Exploring a minibinder's interface with ribosomal protein uL23

The target is uL23, a protein of the large ribosomal subunit, from the Microgenomates group. The starting design is a 94-residue minibinder that lays two helices against it. All structures and binding effects here are computed, and none has been measured.

Target sequence: MTQTILVKPVITEKSINRVRDQLYTFEVEKGANKHQIKEAVEKLFSVNVKSVKTINRVGKEKRVGRMRRATQMANRRYALVKIAKDQTIDAFSITPEQTK

Starting design: GEEEESRRRRALRRLRQQKRKMVKKAEKIKEELRAAAAAPPHHHHHHHHHHREIAVLENLANIAENFIRWFDEQIARASAKIEEEEEEEEEEHQ

Predicted starting complex, target first:
Amino acid sequence: MTQTILVKPVITEKSINRVRDQLYTFEVEKGANKHQIKEAVEKLFSVNVKSVKTINRVGKEKRVGRMRRATQMANRRYALVKIAKDQTIDAFSITPEQTK
Amino acid sequence: GEEEESRRRRALRRLRQQKRKMVKKAEKIKEELRAAAAAPPHHHHHHHHHHREIAVLENLANIAENFIRWFDEQIARASAKIEEEEEEEEEEHQ
């Protein structure tokens, strides 16, 4: 059974702004470690990864009345991937959605 | 307005372009996978190394397919938004 390391690119106004600092944001599988993430990004996009920082986001609960359990979101794991200065990942050239 | 519609159409074109690029990557990875699967191992003692190389290529292909699926979802949402706005304009005029 083959496990996927990268789930999807994270395309928001904040993540796109990080591209100027050579930082690219991906959602990753919960079991993915920094080495696996580095290897996947380097091989898929043919870039040199300088560093990887992982972030675990716990699902946010609503704290209004008695509804807190009904609104718990799934946990998500993200990676901030820094690549070499002279390289880019074209997947981040799309425009983020601007709806409220 | 007309400026906002043009912006949405440009965003849709960029999404399709990025999807096409990822499809080409997936095709290249699959070609490499097919070539690796067709070649006999060179090493008498390291058949497991060859199978690990195949597993890495399979993983990369799966990642590319995940990204293609994500692009398809964004394209579908953008297309539906454009169609919804066109229907609202027709109803308003009629």
């Amino acid at each position: 059974m083959t496990q996927t390391i990268l789930v999807k690119p994270v395309i928001t106004e904040k993540s796109i702004n990080r591209v100027r600092d050579q930082l690219y944001t991906f959602e990753v599988e919960k079991g993915a470690n920094k080495h696996q993430i580095k290897e996947a990004v380097e091989k898929l996009f043919s870039v040199n990864v300088k560093s990887v920082k992982t972030i675990n986001r716990v699902g946010k609960e609503k704290r209004v009345g008695r509804m807190r359990r009904a609104t718990q979101m799934a946990n998500r794991r993200y990676a901030l991937v820094k690549i070499a200065k002279d390289q880019t990942i074209d997947a981040f050239s799309i425009t983020p959605e601007q709806t409220k | 307005g007309e400026e906002e519609e043009s912006r949405r159409r440009r965003a849709l074109r960029r999404l399709r372009q990025q999807k096409r690029k990822m499809v080409k990557k997936a095709e290249k990875i699959k070609e490499e996978l097919r070539a690796a699967a067709a070649a006999p191992p060179h090493h008498h003692h390291h058949h497991h190394h060859h199978h690990r190389e195949i597993a890495v290529l399979e993983n990369l292909a799966n990642i590319a397919e995940n990204f293609i699926r994500w692009f398809d979802e964004q394209i579908a949402r953008a297309s539906a938004k454009i169609e919804e706005e066109e229907e609202e304009e027709e109803e308003e005029h009629q």

On the binder's first helix, Arg14, Leu15 and Gln18 gather around target Ile94, and Lys21 forms a salt bridge with target Asp90. The second helix runs past target Lys43, Leu6 and Pro9. Each candidate is compared with the parent sequence, the best design so far.

Binder Ile63 rests against target Leu6. Is binding diminished by substituting isoleucine 63 to tryptophan? Prediction: yes, greatly. No reliable binding arrangement emerges, perhaps because the indole ring is too bulky for this site.

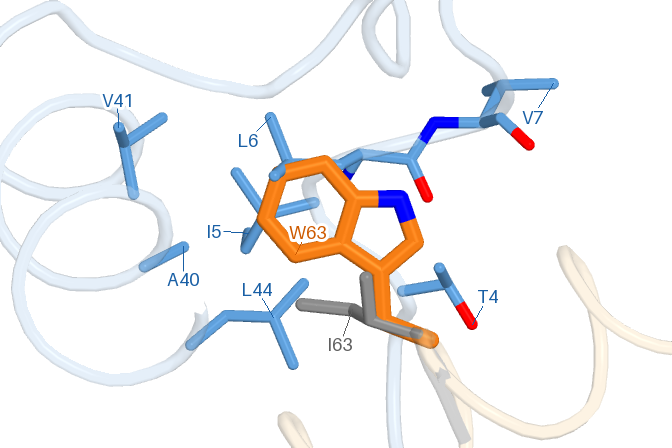
Isoleucine 63 to tryptophan, overlaid on the parent's pose near target Leu6, Ala40 and Leu44, with the old side chain gray, the new one orange and target residues blue. Only one of the repeated predictions is pictured each time, with dashes for its possible hydrogen bonds; the description keeps to bonds found in a majority of the models.

Binder Gln18 hydrogen-bonds to target Ser93 and the backbone of Asp90 and Ala91, and touches Ile94. Does glutamine 18 to leucine improve complementarity? Prediction: no, binding is essentially unchanged. Leucine lies against target Asp90 and Ile94, and nonpolar contact may make up for the lost hydrogen bonds. The parent stays.

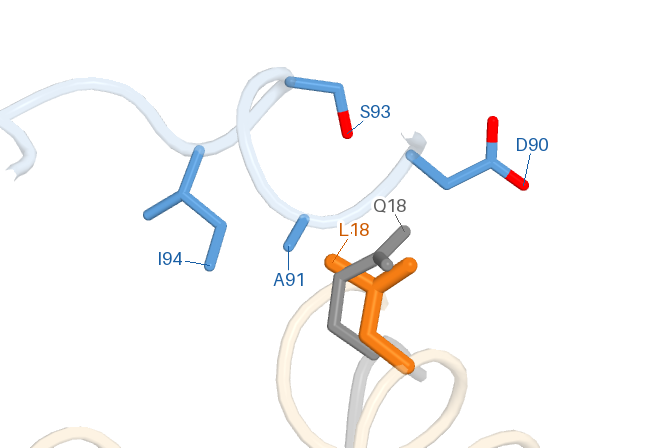
Glutamine 18 to leucine, beside target Asp90, Ala91, Ser93 and Ile94.

Binder Phe67 nestles among target Leu6, Val7, Lys8, Pro9, Phe26 and Phe45. Will the target be bound less tightly after phenylalanine 67 to tyrosine, together with glutamine 18 to histidine beside target Asp90? Prediction: yes, far less tightly. The complex cannot be modelled with confidence. Burying a hydroxyl in that largely nonpolar pocket could be costly, though the histidine may also contribute.

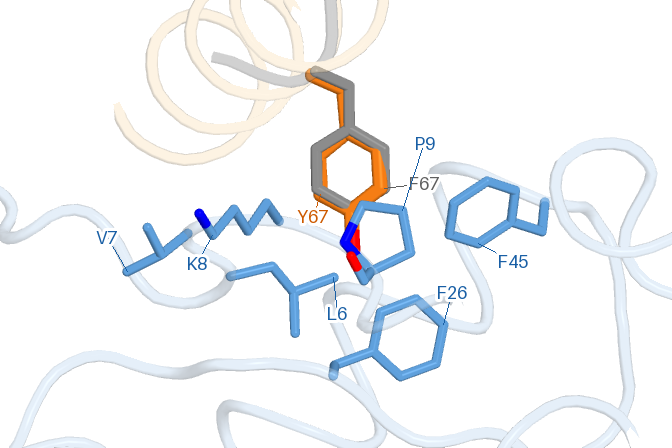
Phenylalanine 67 to tyrosine, among target Leu6, Pro9, Phe26 and Phe45.

Binder Arg14 touches target Ile94, while Ile63 meets target Leu6. What would you anticipate from arginine 14 to methionine with isoleucine 63 to leucine? Prediction: a steep decline. No dependable pose remains to explain it, and either substitution could be responsible.

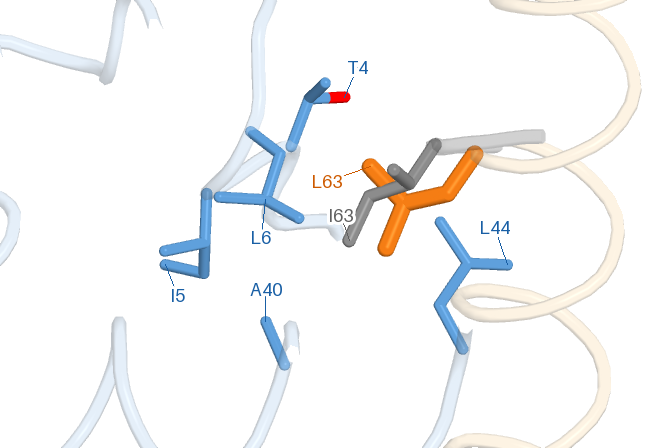
Isoleucine 63 to leucine, near target Thr4, Leu6 and Leu44.

Is binding diminished if isoleucine 63 to glutamate alone changes the binder's contact with target Leu6? Prediction: yes, it is diminished. Glutamate touches target Thr4 and Leu6 and hydrogen-bonds to the backbone of Ile5 and Leu6. Those bonds probably do not repay the cost of stripping water from a charged group.

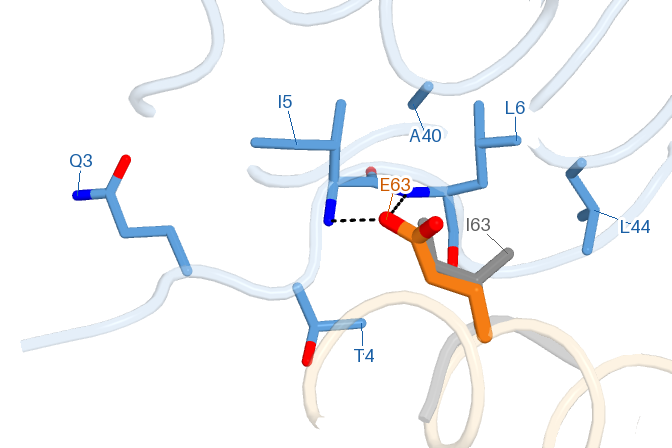
Isoleucine 63 to glutamate, near target Thr4, Ile5 and Leu6.

Binder Leu60 leans on target Lys43. Does leucine 60 to glutamate improve the fit? Prediction: no, binding worsens. Glutamate still touches the lysine but forms no salt bridge. The site seems to offer the lysine's hydrocarbon stem rather than its charged tip.

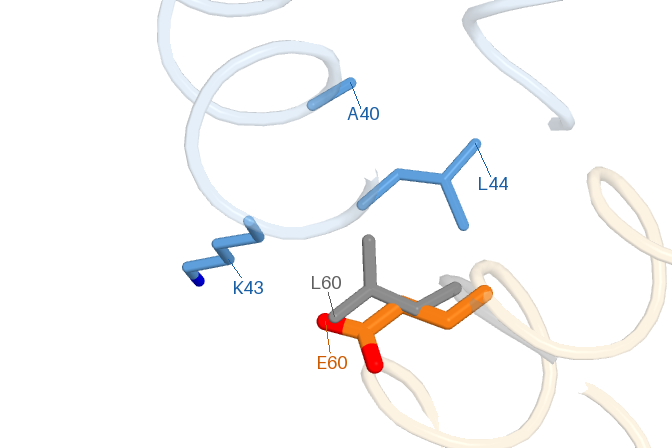
Leucine 60 to glutamate, beside target Ala40, Lys43 and Leu44.

Binder Leu15 contacts target Ile94, and Ile63 contacts target Leu6. Will binding be looser after leucine 15 to valine with isoleucine 63 to methionine? Prediction: yes, looser. Valine keeps its partner, and methionine reaches target Thr4, Ile5, Leu6, Ala40 and Leu44. Wider contact need not mean a better fit: methionine's flexibility or valine's lower helix propensity might be the cost.

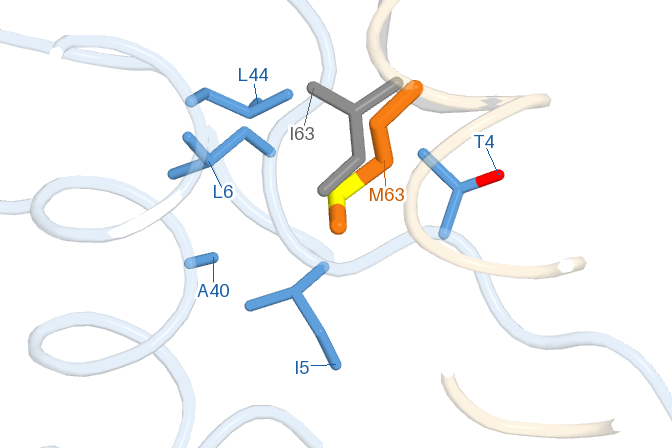
Isoleucine 63 to methionine, among target Thr4, Ile5, Leu6, Ala40 and Leu44.

Binder Asn59 only grazes target Thr2 through Ile5, while Trp70 covers target Lys8, Pro9, Ile11 and Ile94. What would you expect from asparagine 59 to leucine with tryptophan 70 to phenylalanine? Prediction: an improvement in binding. Leucine settles onto target Thr4 and Ile5, and phenylalanine retains Lys8, Pro9 and Ile11. Binder Leu60 and Ile63 also reach target Leu44, suggesting that the helix seats more snugly. The credit cannot be divided, and both substitutions enter the parent sequence.

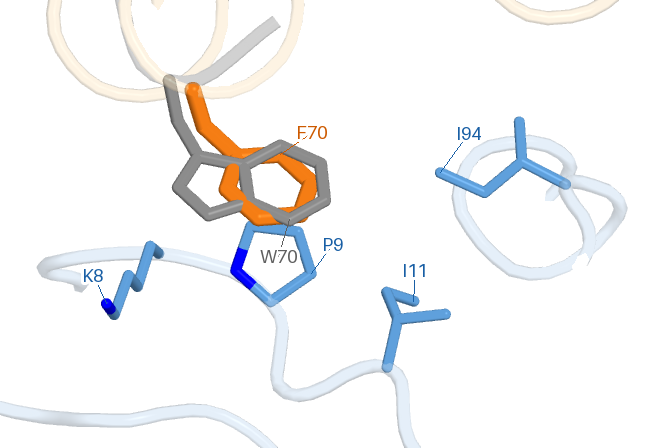
Tryptophan 70 to phenylalanine, beside target Lys8, Pro9, Ile11 and Ile94.

In this parent, binder Phe67 sits among target Leu6, Lys8, Pro9, Phe26 and Phe45. Is binding diminished by phenylalanine 67 to histidine? Prediction: yes, severely, and the binder's placement becomes uncertain. Like the tyrosine tried earlier, histidine brings polar atoms into a pocket that apparently prefers a plain hydrocarbon ring.

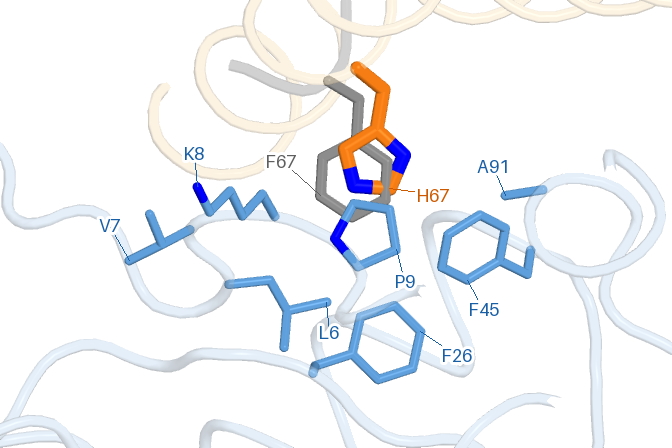
Phenylalanine 67 to histidine, among target Leu6, Pro9, Phe26 and Phe45.

Binder Leu15 touches target Ile94, and Phe70 lies over target Lys8, Pro9 and Ile11. Does leucine 15 to glycine with phenylalanine 70 to isoleucine improve complementarity? Prediction: no, binding worsens sharply. The binder adopts a different pose, with glycine making no lasting contact and isoleucine meeting target Leu44 instead. Losing both a leucine side chain and an aromatic face plausibly undermines the original arrangement.

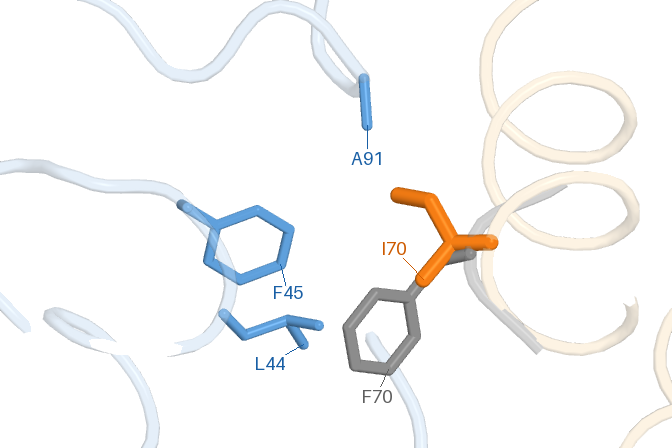
Phenylalanine 70 to isoleucine, with the old binder overlaid on the new pose near target Leu44, Phe45 and Ala91.

Binder Gln18 now hydrogen-bonds to the backbone of target Asp90 and touches Ile94, while Val56 just brushes target Glu39 and Lys43. Will binding be weaker after glutamine 18 to leucine with valine 56 to leucine? Prediction: no, about equally tight. Leu18 contacts target Asp90, Ala91 and Ile94, and Leu56 contacts Glu39 and Lys43. Packing at these polar margins appears to add little, and the parent is kept.

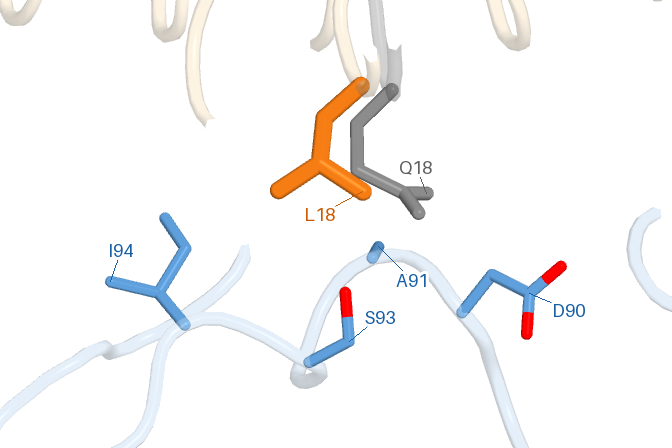
Glutamine 18 to leucine, near target Asp90, Ala91 and Ile94.

Binder Leu60 rests on target Lys43 and Leu44, and Phe71 on target Ala91 and Ile94. What would you anticipate from leucine 60 to valine with phenylalanine 71 to tyrosine? Prediction: essentially no change in binding. Valine adds contact with target Ala40, and tyrosine hydrogen-bonds to the Ala91 backbone. However, the pose shifts, separating binder Leu59 from target Thr4 and binder Ile63 from target Leu6. Gains and losses may cancel, and the parent stays.

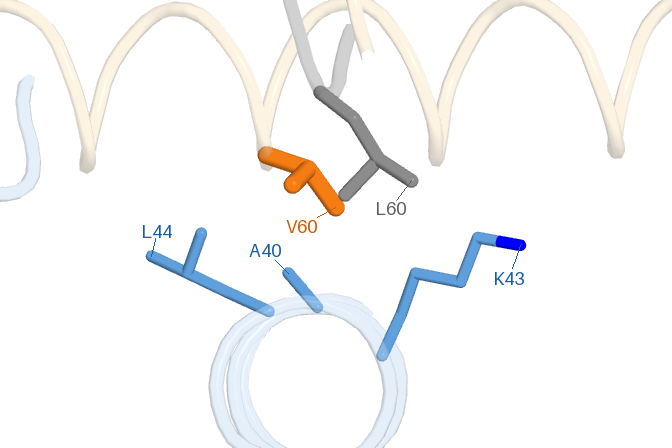
Leucine 60 to valine, beside target Ala40, Lys43 and Leu44.

At those same two contact sites, is binding diminished by leucine 60 to phenylalanine with phenylalanine 71 to valine? Prediction: yes, drastically, with no trustworthy complex. The ring could crowd target Lys43 and Leu44, or valine could leave a gap beside Ile94; this candidate cannot distinguish the two.

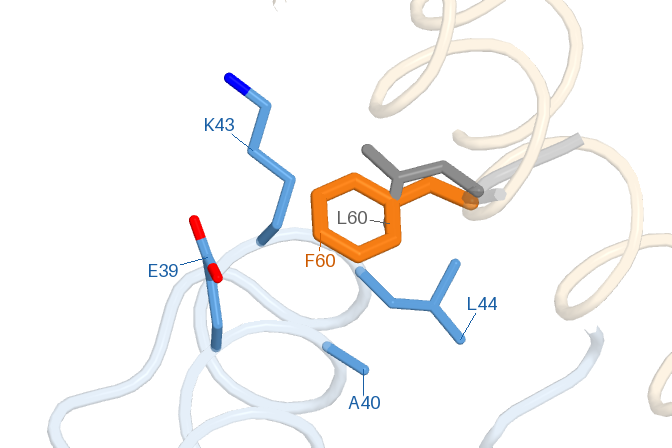
Leucine 60 to phenylalanine, near target Glu39, Ala40, Lys43 and Leu44.

Does phenylalanine 71 to tyrosine on its own improve the binder's fit against target Ala91 and Ile94? Prediction: yes, binding improves. The ring stays on Ile94 while the hydroxyl hydrogen-bonds to the Ala91 backbone, probably securing the ring's edge. Binder Phe70 also reaches target Ile94, and binder Arg14 bonds to target Thr95. In hindsight, Val60 seems to have offset this benefit. Tyr71 joins the parent sequence.

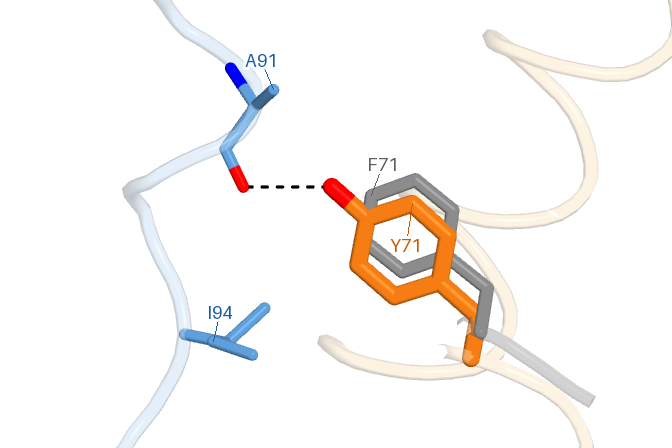
Phenylalanine 71 to tyrosine, beside target Ala91 and Ile94.

Binder Glu4 has no persistent contact with the target, while Asn66 hydrogen-bonds to the backbone of target Leu6. Will binding be less tight after glutamate 4 to arginine with asparagine 66 to serine? Prediction: no, about as tight. Arginine also stays clear, and serine bonds to the target Val7 backbone, apparently an even trade. Neither is carried forward.

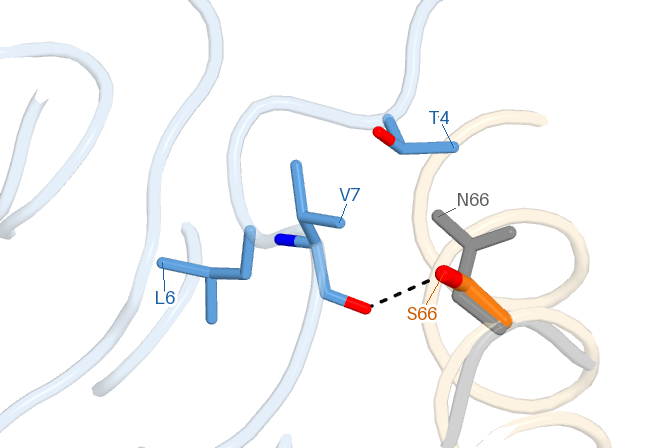
Asparagine 66 to serine, near target Thr4, Leu6 and Val7.

Binder Tyr71 bonds to the target Ala91 backbone and lies against Ile94. What would you expect from tyrosine 71 to isoleucine? Prediction: a large decline in binding, leaving no convincing pose. Isoleucine lacks both the ring and the hydroxyl. Together with the valine candidate, this suggests that short, branched side chains cannot fill the site.

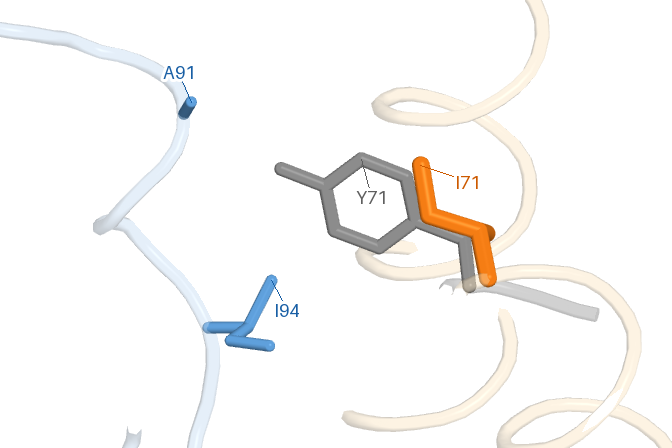
Tyrosine 71 to isoleucine, overlaid on the parent's pose beside target Ala91 and Ile94.

Binder Leu59 contacts target Thr4 and Ile5, and Ile63 contacts target Thr4, Leu6 and Leu44. Is binding diminished by leucine 59 to tyrosine with isoleucine 63 to leucine? Prediction: yes, greatly, and the arrangement is again unresolved. Both candidates containing Leu63 fare very poorly, hinting that isoleucine's shape matters, but each carries another substitution that could be responsible.

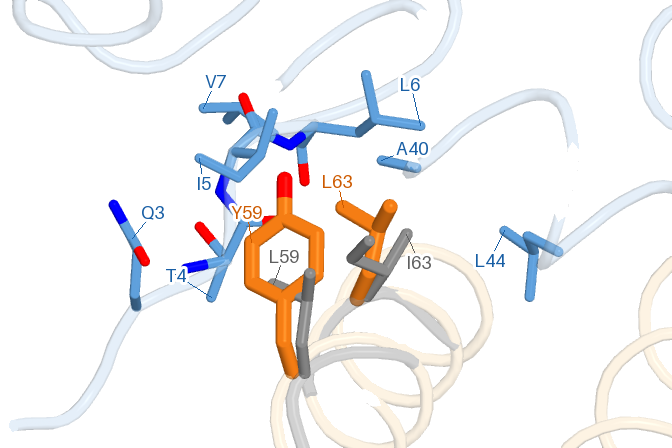
Leucine 59 to tyrosine and isoleucine 63 to leucine, overlaid on the parent's pose near target Thr4, Ile5, Leu6 and Leu44.

The best design overall combines asparagine 59 to leucine, tryptophan 70 to phenylalanine and phenylalanine 71 to tyrosine. It is predicted to bind better than the starting design, with a confidently modelled interface.

Final design: GEEEESRRRRALRRLRQQKRKMVKKAEKIKEELRAAAAAPPHHHHHHHHHHREIAVLELLANIAENFIRFYDEQIARASAKIEEEEEEEEEEHQ

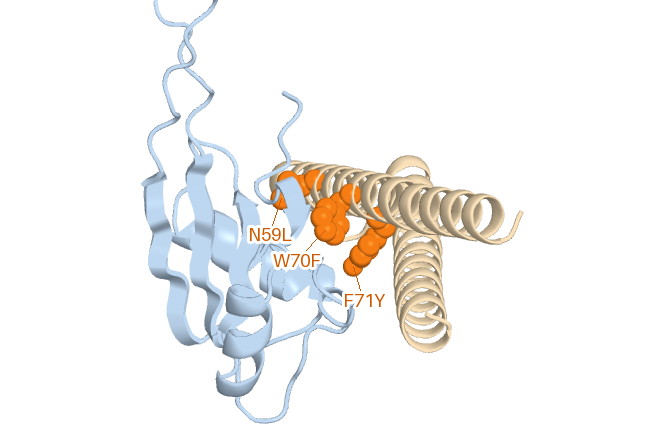
The whole final complex, with the target pale blue, the binder pale orange and side chains that differ from the start shown as orange spheres.

For this target, the predictions favor a closely fitted nonpolar face on the binder's second helix. They favor leucine at binder position 59 against target Thr4 and Ile5, leucine at 60 against Lys43 and Leu44, and isoleucine at 63 against Leu6 and Leu44. Aromatic rings complete that face: phenylalanine at 67 beside target Pro9, Phe26 and Phe45, phenylalanine at 70 over Pro9 and Ile11, and tyrosine at 71, whose hydroxyl finds the Ala91 backbone. Leu59 and Phe70 are supported as a pair.

Around this core, the modelled binder keeps Leu15 on target Ile94 and Lys21 paired with target Asp90, while positions 18, 56 and 66 appear more forgiving. The predictions argue against glutamate at binder positions 60 or 63, tryptophan at 63, a polar ring at 67 and a short, branched side chain at 71.